Student: The target is hemerythrin: MGKHAIPEPYKWNDSFQVFYDSIDKQHQGLFDGVFAVEKAPGDGGKLAALVKIVGDHFSAEEAMMTAKNYPAFSDHKAKHDEFLGTIKGLSAPVDGKTVDFAKDWLVNHIKEIDFGYKGKL

The starting binder is a nanobody, numbered sequentially: QVKLEESGGGSVQAGGSLRLSCAASGHTSKFAYMGWFRQVPGKEREGVARILTGINKTWYADSVRDRFTISQDNAKNTVYLQMNSLKLEDTAIYYCTLAYLSGSFRRQDWSVWGQGTQVTVSS

Co-folded model of the target and the binder:
Amino acid sequence: MGKHAIPEPYKWNDSFQVFYDSIDKQHQGLFDGVFAVEKAPGDGGKLAALVKIVGDHFSAEEAMMTAKNYPAFSDHKAKHDEFLGTIKGLSAPVDGKTVDFAKDWLVNHIKEIDFGYKGKL
Amino acid sequence: QVKLEESGGGSVQAGGSLRLSCAASGHTSKFAYMGWFRQVPGKEREGVARILTGINKTWYADSVRDRFTISQDNAKNTVYLQMNSLKLEDTAIYYCTLAYLSGSFRRQDWSVWGQGTQVTVSS
């Protein structure tokens, strides 16, 4: 288990705000995407949709970082690349431990890593 | 706080096998990356194998794929590296390592390191 509690039900809430409207909306979509896989782990379509929304979100977030020459961009991108590579390697059905990993990763990435760019993008 | 202790290193003839062990103490995370890097004198540490504990997902460097196997025993907080068909080029100091949230083959992603165990392959 990571440092931060996993919300139950698994849903974005105001404690995850980074205060950029586009990013906060994208984060809400990520929580919804992980939850969709949790509810239908045999559905390869939901897994593929999650992979796509994660990839699109990381690209958009990274673009905001590079536009501002954010100092921790390279280390932040490395974390994105690792997670994206992990979920691209998954196949349906997605087992419960893997769903739990994705839930834990997203919560802790937002609060431990994304919070670092608050007010700087 | 987290400590890593490697064991199982030694000398072996080419074609032989060794099994490395890495015991983690103080470890509390359900999901962590653990892995093995190796270092030949005069070169940078290179990634060998890594595992995401809790879900048993593994990755290997191309040079060791199909010869080395990384595995875990979560009850003992221990990761193993089974090294088969060893070659002279596998001679190195092998370091166990641990990271949270990220654990690529980039050395800088890893935060906790063991002291290393020597593996020597001779012909």

Tutor: Every structure and outcome here is a computed prediction, untested by experiment.

Student: The first candidate changes binder Lys30 to Arg and Ile55 to Val. Lys30 forms a salt bridge with target Asp100, and Ile55 rests against target Lys97 and Phe101. Is predicted binding up, down or flat?

Tutor: Down. No reliable pose emerges to explain why, and the starting design remains the parent.

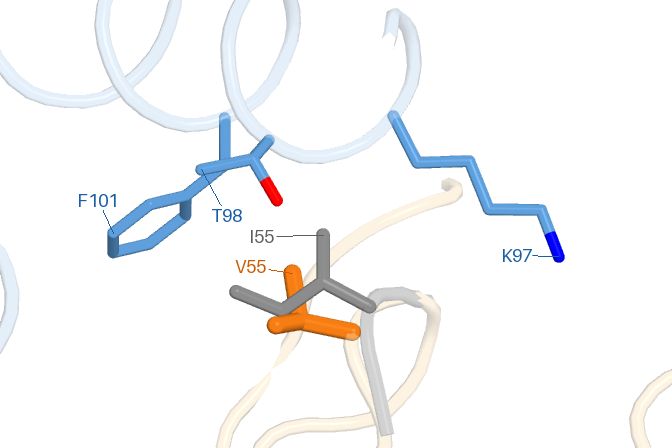
Ile55 to Val near target Lys97, Thr98 and Phe101, with the old side chain gray, the new one orange and target residues blue. Each close-up shows one of several predicted models, with close polar atoms joined by dashes; a bond that most other predictions lack is treated as absent in the text.

Student: Does Lys30 to Arg alone, at that Asp100 bridge, raise predicted binding?

Tutor: It does, giving a new parent. Arginine keeps the bridge and also packs against Asp100, probably helped by its broad charged tip. That implicates Val55 in the previous loss.

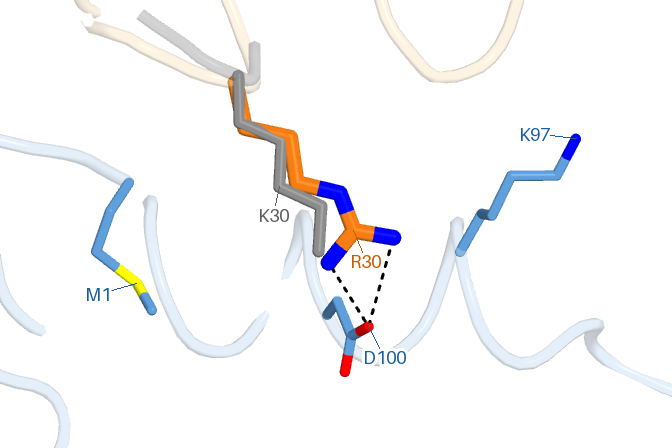
Lys30 to Arg near target Met1, Lys97 and Asp100.

Student: Suppose we add Ala32 to Tyr, Leu101 to Pro and Ser102 to Gln. Ala32 has no stable contact, Leu101 meets target Trp105, Asn108, Glu112 and Ile113, and Ser102 meets target Lys79. Is the modelled binder poorer?

Tutor: No, far better, and all three carry forward. The pose shifts. Tyr32 hydrogen-bonds to target Asp100 and Asp104, Pro101 nestles against target Phe101 and Trp105, and Gln102 hydrogen-bonds to target Trp105's backbone and His109. Binder Arg30 switches its bridge to Asp104. Mixing ring packing with hydrogen bonds plausibly suits this aromatic and polar patch, though the credit can't be divided.

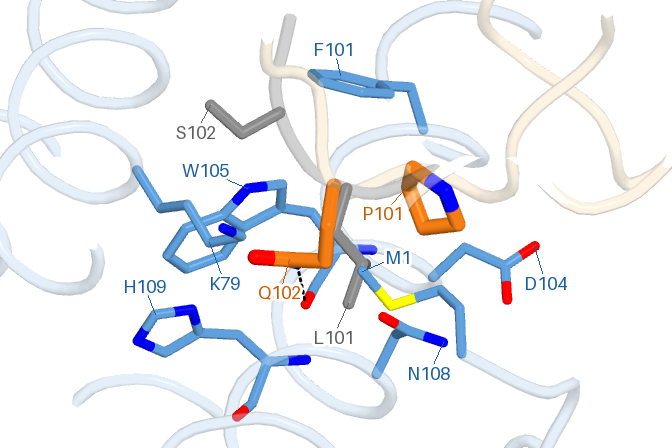
Leu101 to Pro and Ser102 to Gln near target Phe101, Trp105, Asn108 and His109.

Student: Binder Gly103 grazes target Lys79 and Glu82, and Ser104 grazes Lys79. With Gly103 to Ser and Ser104 to Gln, does predicted binding match, exceed or fall short of the parent's?

Tutor: It falls far short. Gln104 hydrogen-bonds to target Asp75, but the pose moves and binder Arg30 loses its Asp104 bridge. The loop may need glycine's flexibility.

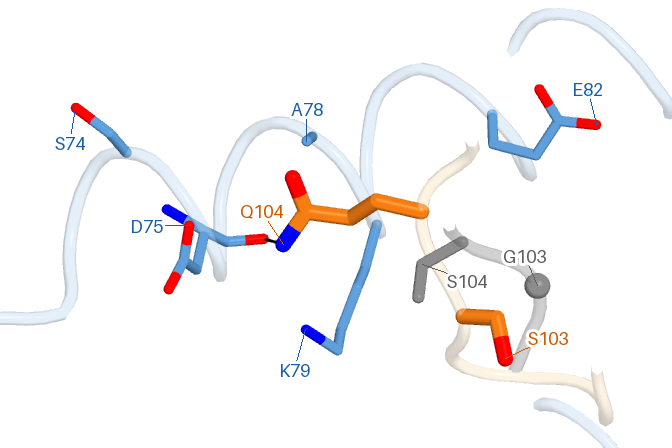
Gly103 to Ser and Ser104 to Gln near target Asp75, Lys79 and Glu82.

Student: Take Tyr33 to Asn, where tyrosine hydrogen-bonds to target Glu82, with Ser104 to Asp, beside target Lys79. Better or worse in the prediction?

Tutor: Much worse. Asn33 hardly reaches Glu82, the new aspartate finds no partner, and the pose shifts. Asparagine is probably too short, though either substitution could be responsible.

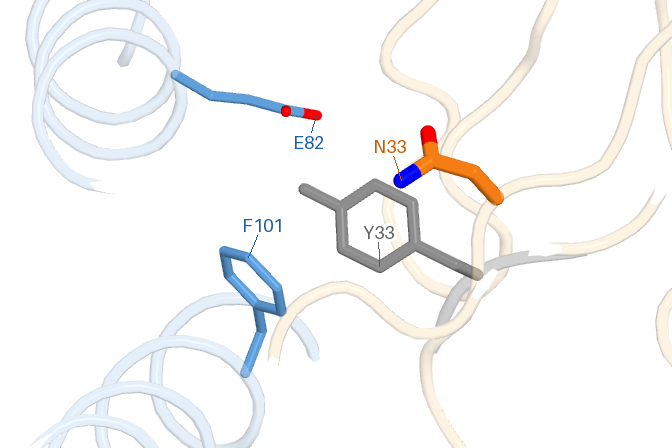
Tyr33 to Asn near target Glu82 and Phe101.

Student: Now Arg30 to Phe, Tyr100 to Asp and Asp109 to Glu. Arg30 holds target His4, Ile6 and Asp104, Tyr100 lies against the target's first three residues, and Asp109 pairs with target Lys79. Gain, loss or no change?

Tutor: A large predicted loss. In a shifted pose, Phe30 meets target Lys97 and binder position 100 loses contact. Glu109 keeps the bridge but sits near the like charge of target Asp75. Losing hold of the target's N-terminus may matter.

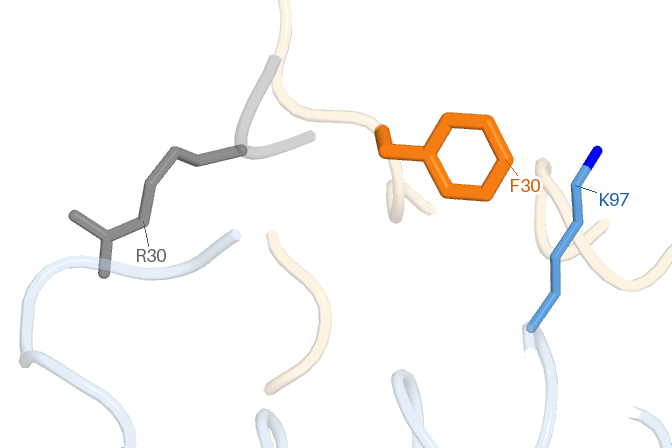
Arg30 to Phe near target Lys97, with the old binder overlaid on the new pose.

Student: What about Gly54 to Val and Ser111 to Val? Gly54 has no lasting contact, and Ser111 brushes target Met1. Up, down or flat?

Tutor: Up in the prediction, so this becomes the parent. Val54 packs against target Lys97 and Phe101, while Val111 has no steady partner. Covering that ring with a nonpolar group is the likelier benefit, but neither substitution appears alone.

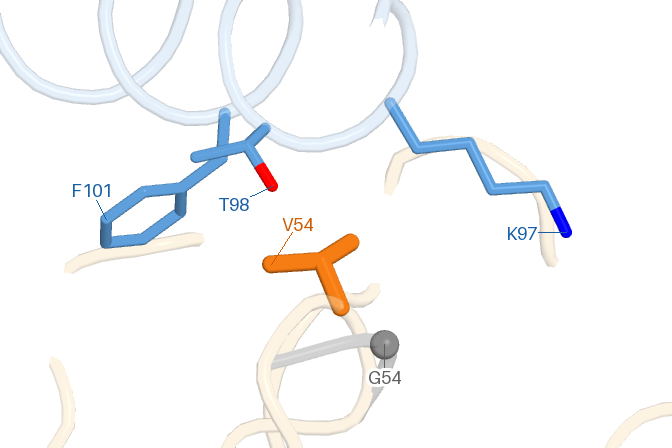
Gly54 to Val near target Lys97, Thr98 and Phe101.

Student: Binder Asp109 bridges to target Lys79. Does Asp109 to Thr raise predicted binding?

Tutor: No, it lowers it. Threonine makes no stable contact, suggesting that the charge pair is useful.

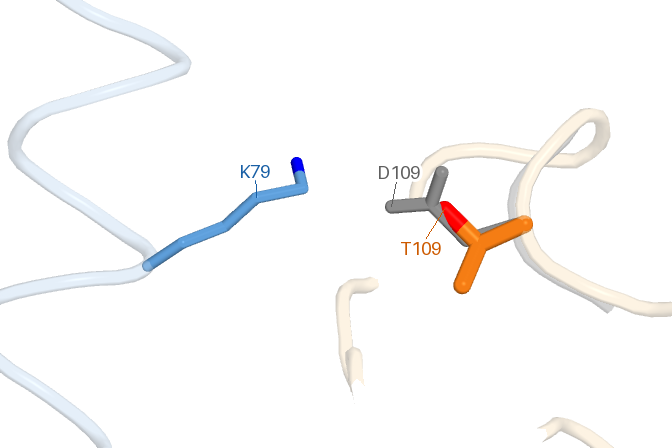
Asp109 to Thr near target Lys79.

Student: Binder Arg106 pairs with target Asp75. Would Arg106 to Trp make a poorer binder?

Tutor: Yes, by the prediction. Tryptophan loses contact, and binder Pro101 slips off target Asn108. Bulk apparently cannot replace positive charge here.

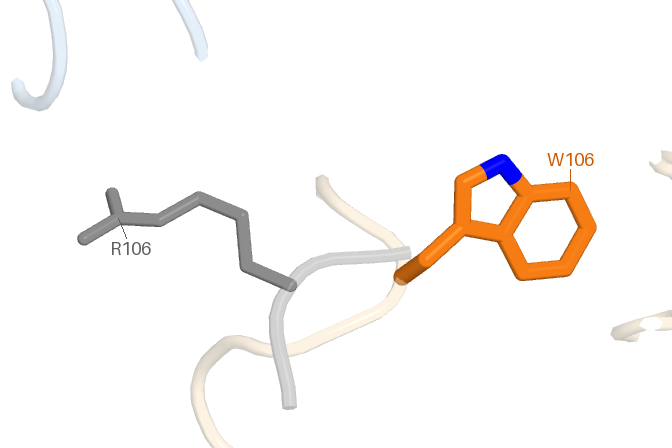
Arg106 to Trp, with the old binder overlaid on the new pose.

Student: Next come Arg30 to Tyr, Arg50 to Asp and Leu52 to Thr. The arginines bridge to target Asp104 and Glu82 respectively, and Leu52 touches target Phe101. Does this match, exceed or fall short of the parent?

Tutor: It is predicted to fall far short, with no dependable pose. An aspartate facing Glu82 could repel it, but that is conjecture.

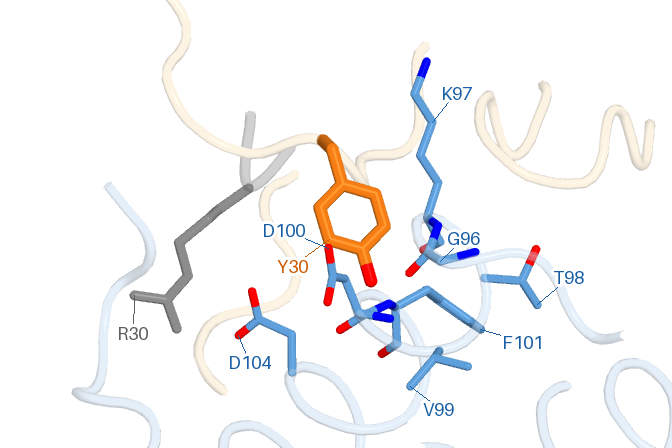
Arg30 to Tyr near target Asp100, Phe101 and Asp104, with the variant overlaid on the earlier pose.

Student: Binder Gln102 hydrogen-bonds to target Trp105 and His109, and Asp109 pairs with target Lys79. Are Gln102 to Tyr and Asp109 to Ser better or worse?

Tutor: Much worse, as modelled. Tyr102 bonds to His109 and reaches target Ile113, but the Trp105 hydrogen bond and Lys79 bridge disappear. Binder Pro101 also leaves target Phe101, so the larger ring may displace the loop.

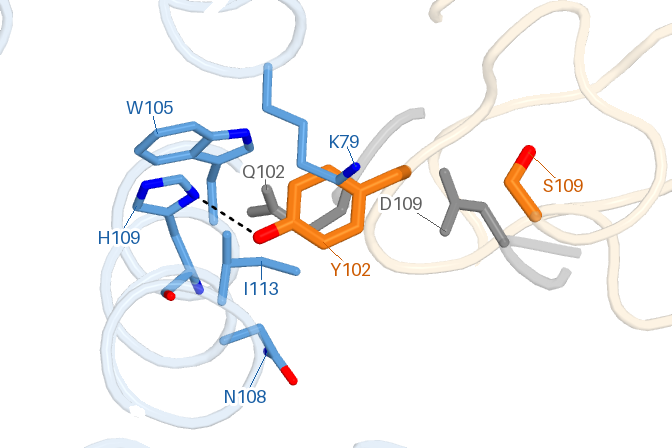
Gln102 to Tyr and Asp109 to Ser near target Lys79, Trp105, His109 and Ile113.

Student: Gain, loss or no change from Arg30 to Tyr with Asp109 to Phe, at the bridges to target Asp104 and Lys79?

Tutor: A predicted loss. Tyr30 touches target Lys3 and Asp104 and hydrogen-bonds to Asn108, while Phe109 meets target Met1 and Lys79. These contacts seemingly don't repay the lost charge pairs.

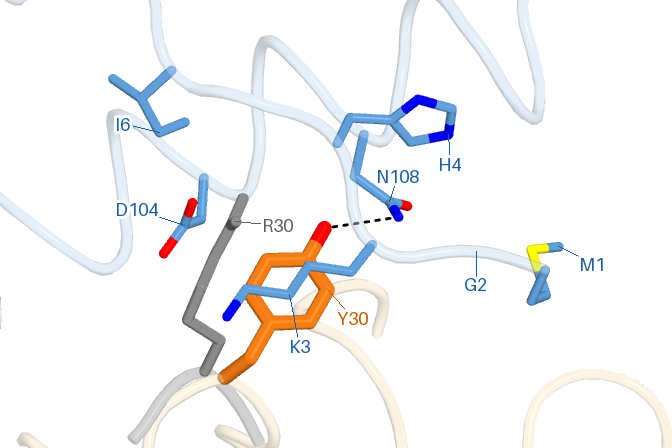
Arg30 to Tyr near target Lys3, Asp104 and Asn108.

Student: Consider Asn56 to Gly and Gln102 to Ser. Asn56 has no steady partner, while Gln102 holds target Trp105, Asn108 and His109. Up, down or flat?

Tutor: Sharply down in the prediction. Gly56 also lacks a partner, and Ser102 only skims target Lys79 and Trp105. Serine probably lacks the reach for glutamine's hydrogen bonds, though Gly56 may contribute.

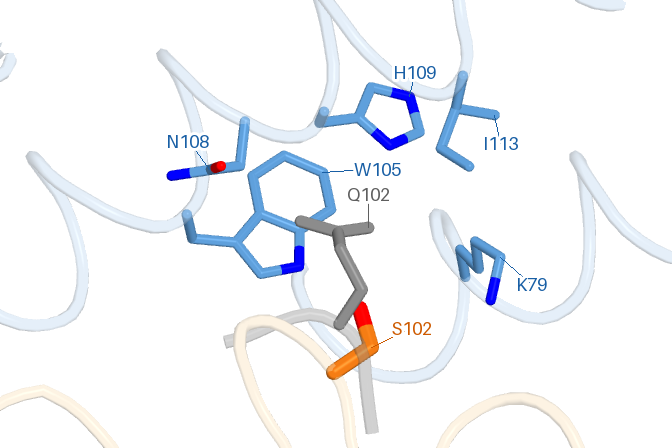
Gln102 to Ser near target Lys79, Trp105, Asn108 and His109.

Student: Binder Tyr33 bonds to target Glu82, and Tyr100 rests on target Gly2 and Lys3. Do Tyr33 to Pro and Tyr100 to Gln raise predicted binding?

Tutor: No, they lower it greatly. Neither replacement keeps contact, and the pose moves. One or both rings may brace the binder's orientation.

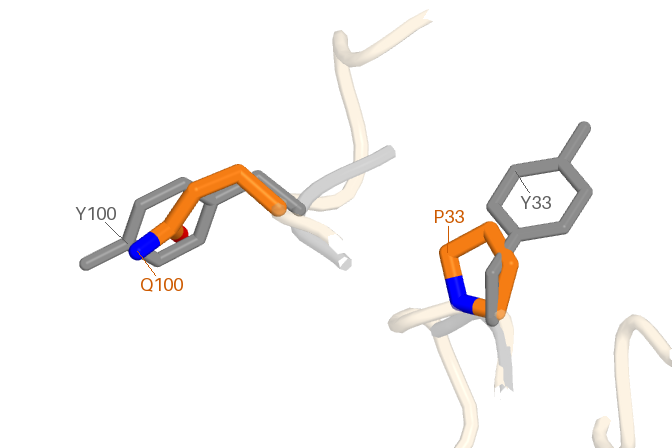
Tyr33 to Pro and Tyr100 to Gln, with the old binder overlaid on the new pose.

Student: Suppose Tyr33 to Arg, Ile55 to Gln and Pro101 to Arg. Tyr33 holds target Glu82, Ile55 skims target Thr86, Leu90 and Thr98, and Pro101 sits against target Phe101 and Trp105. A poorer binder?

Tutor: Yes, far poorer as computed. The pose is too uncertain for contacts to explain it.

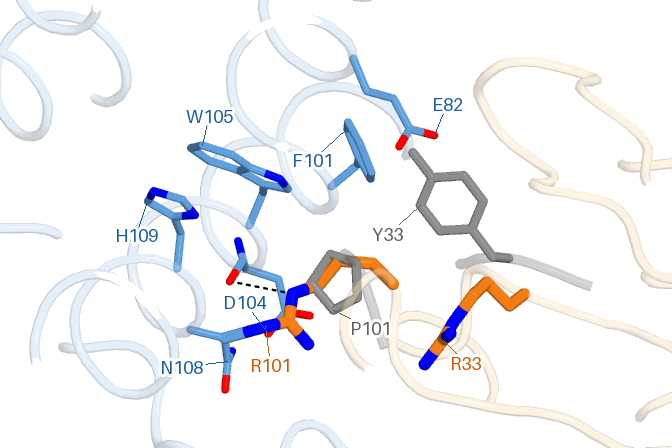
Tyr33 to Arg and Pro101 to Arg near target Glu82, Phe101 and Trp105.

Student: Binder Leu52 and Pro101 both touch target Phe101. With Leu52 to Phe and Pro101 to Phe, does predicted binding match, exceed or fall short of the parent's?

Tutor: It falls far short. Phe52 adds target Thr86, but the binder's new Phe101 keeps only target Trp105 and Asn108, and binder Tyr33 loses its Glu82 hydrogen bond. The extra bulk may crowd the site.

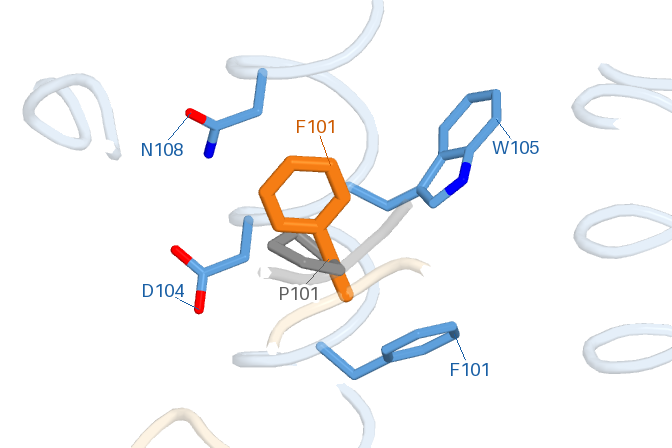
Pro101 to Phe near target Phe101, Asp104, Trp105 and Asn108.

Student: Binder Arg50 bridges to target Glu82. Is Arg50 to Phe better or worse?

Tutor: Much worse in the prediction. Phenylalanine hardly meets Glu82, and binder Pro101 loses target Phe101, Asp104 and Trp105. This bridge seems to steady the wider interface.

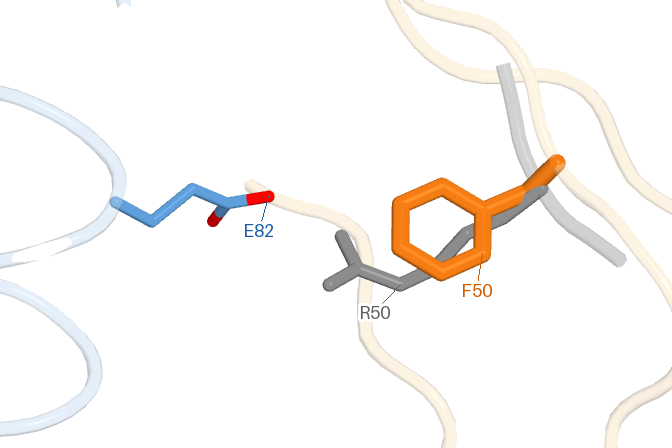
Arg50 to Phe near target Glu82.

Student: Which design is best overall?

Tutor: The one combining Lys30 to Arg, Ala32 to Tyr, Gly54 to Val, Leu101 to Pro, Ser102 to Gln and Ser111 to Val. It is predicted to bind far better than the start, with a confidently modelled interface.

Its sequence is: QVKLEESGGGSVQAGGSLRLSCAASGHTSRFYYMGWFRQVPGKEREGVARILTVINKTWYADSVRDRFTISQDNAKNTVYLQMNSLKLEDTAIYYCTLAYPQGSFRRQDWVVWGQGTQVTVSS

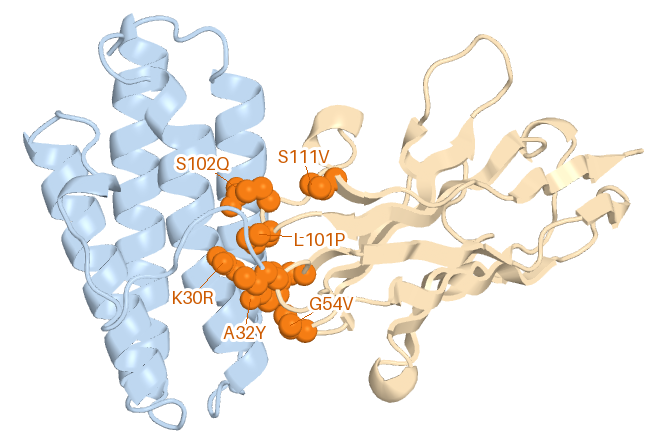
The final complex, with the target pale blue, the binder pale orange and the substituted side chains as orange spheres.

Student: What does this target want from a binder?

Tutor: The predictions favor complementary charges: binder Arg30, Arg50 and Arg106 facing target Asp104, Glu82 and Asp75, and binder Asp109 facing target Lys79. They also favor compact nonpolar side chains, binder Leu52, Val54 and Pro101, around target Phe101. Binder Gln102 supplies hydrogen bonds to target Trp105 and His109, while tyrosines at binder positions 32, 33 and 100 engage target Asp104, Glu82 and the N-terminus respectively.

They argue against trading salt bridges for aromatic bulk or neutral side chains. More tentatively, since those substitutions come in groups, they disfavor enlarging binder positions 52 and 101 to 104, or removing the tyrosine rings.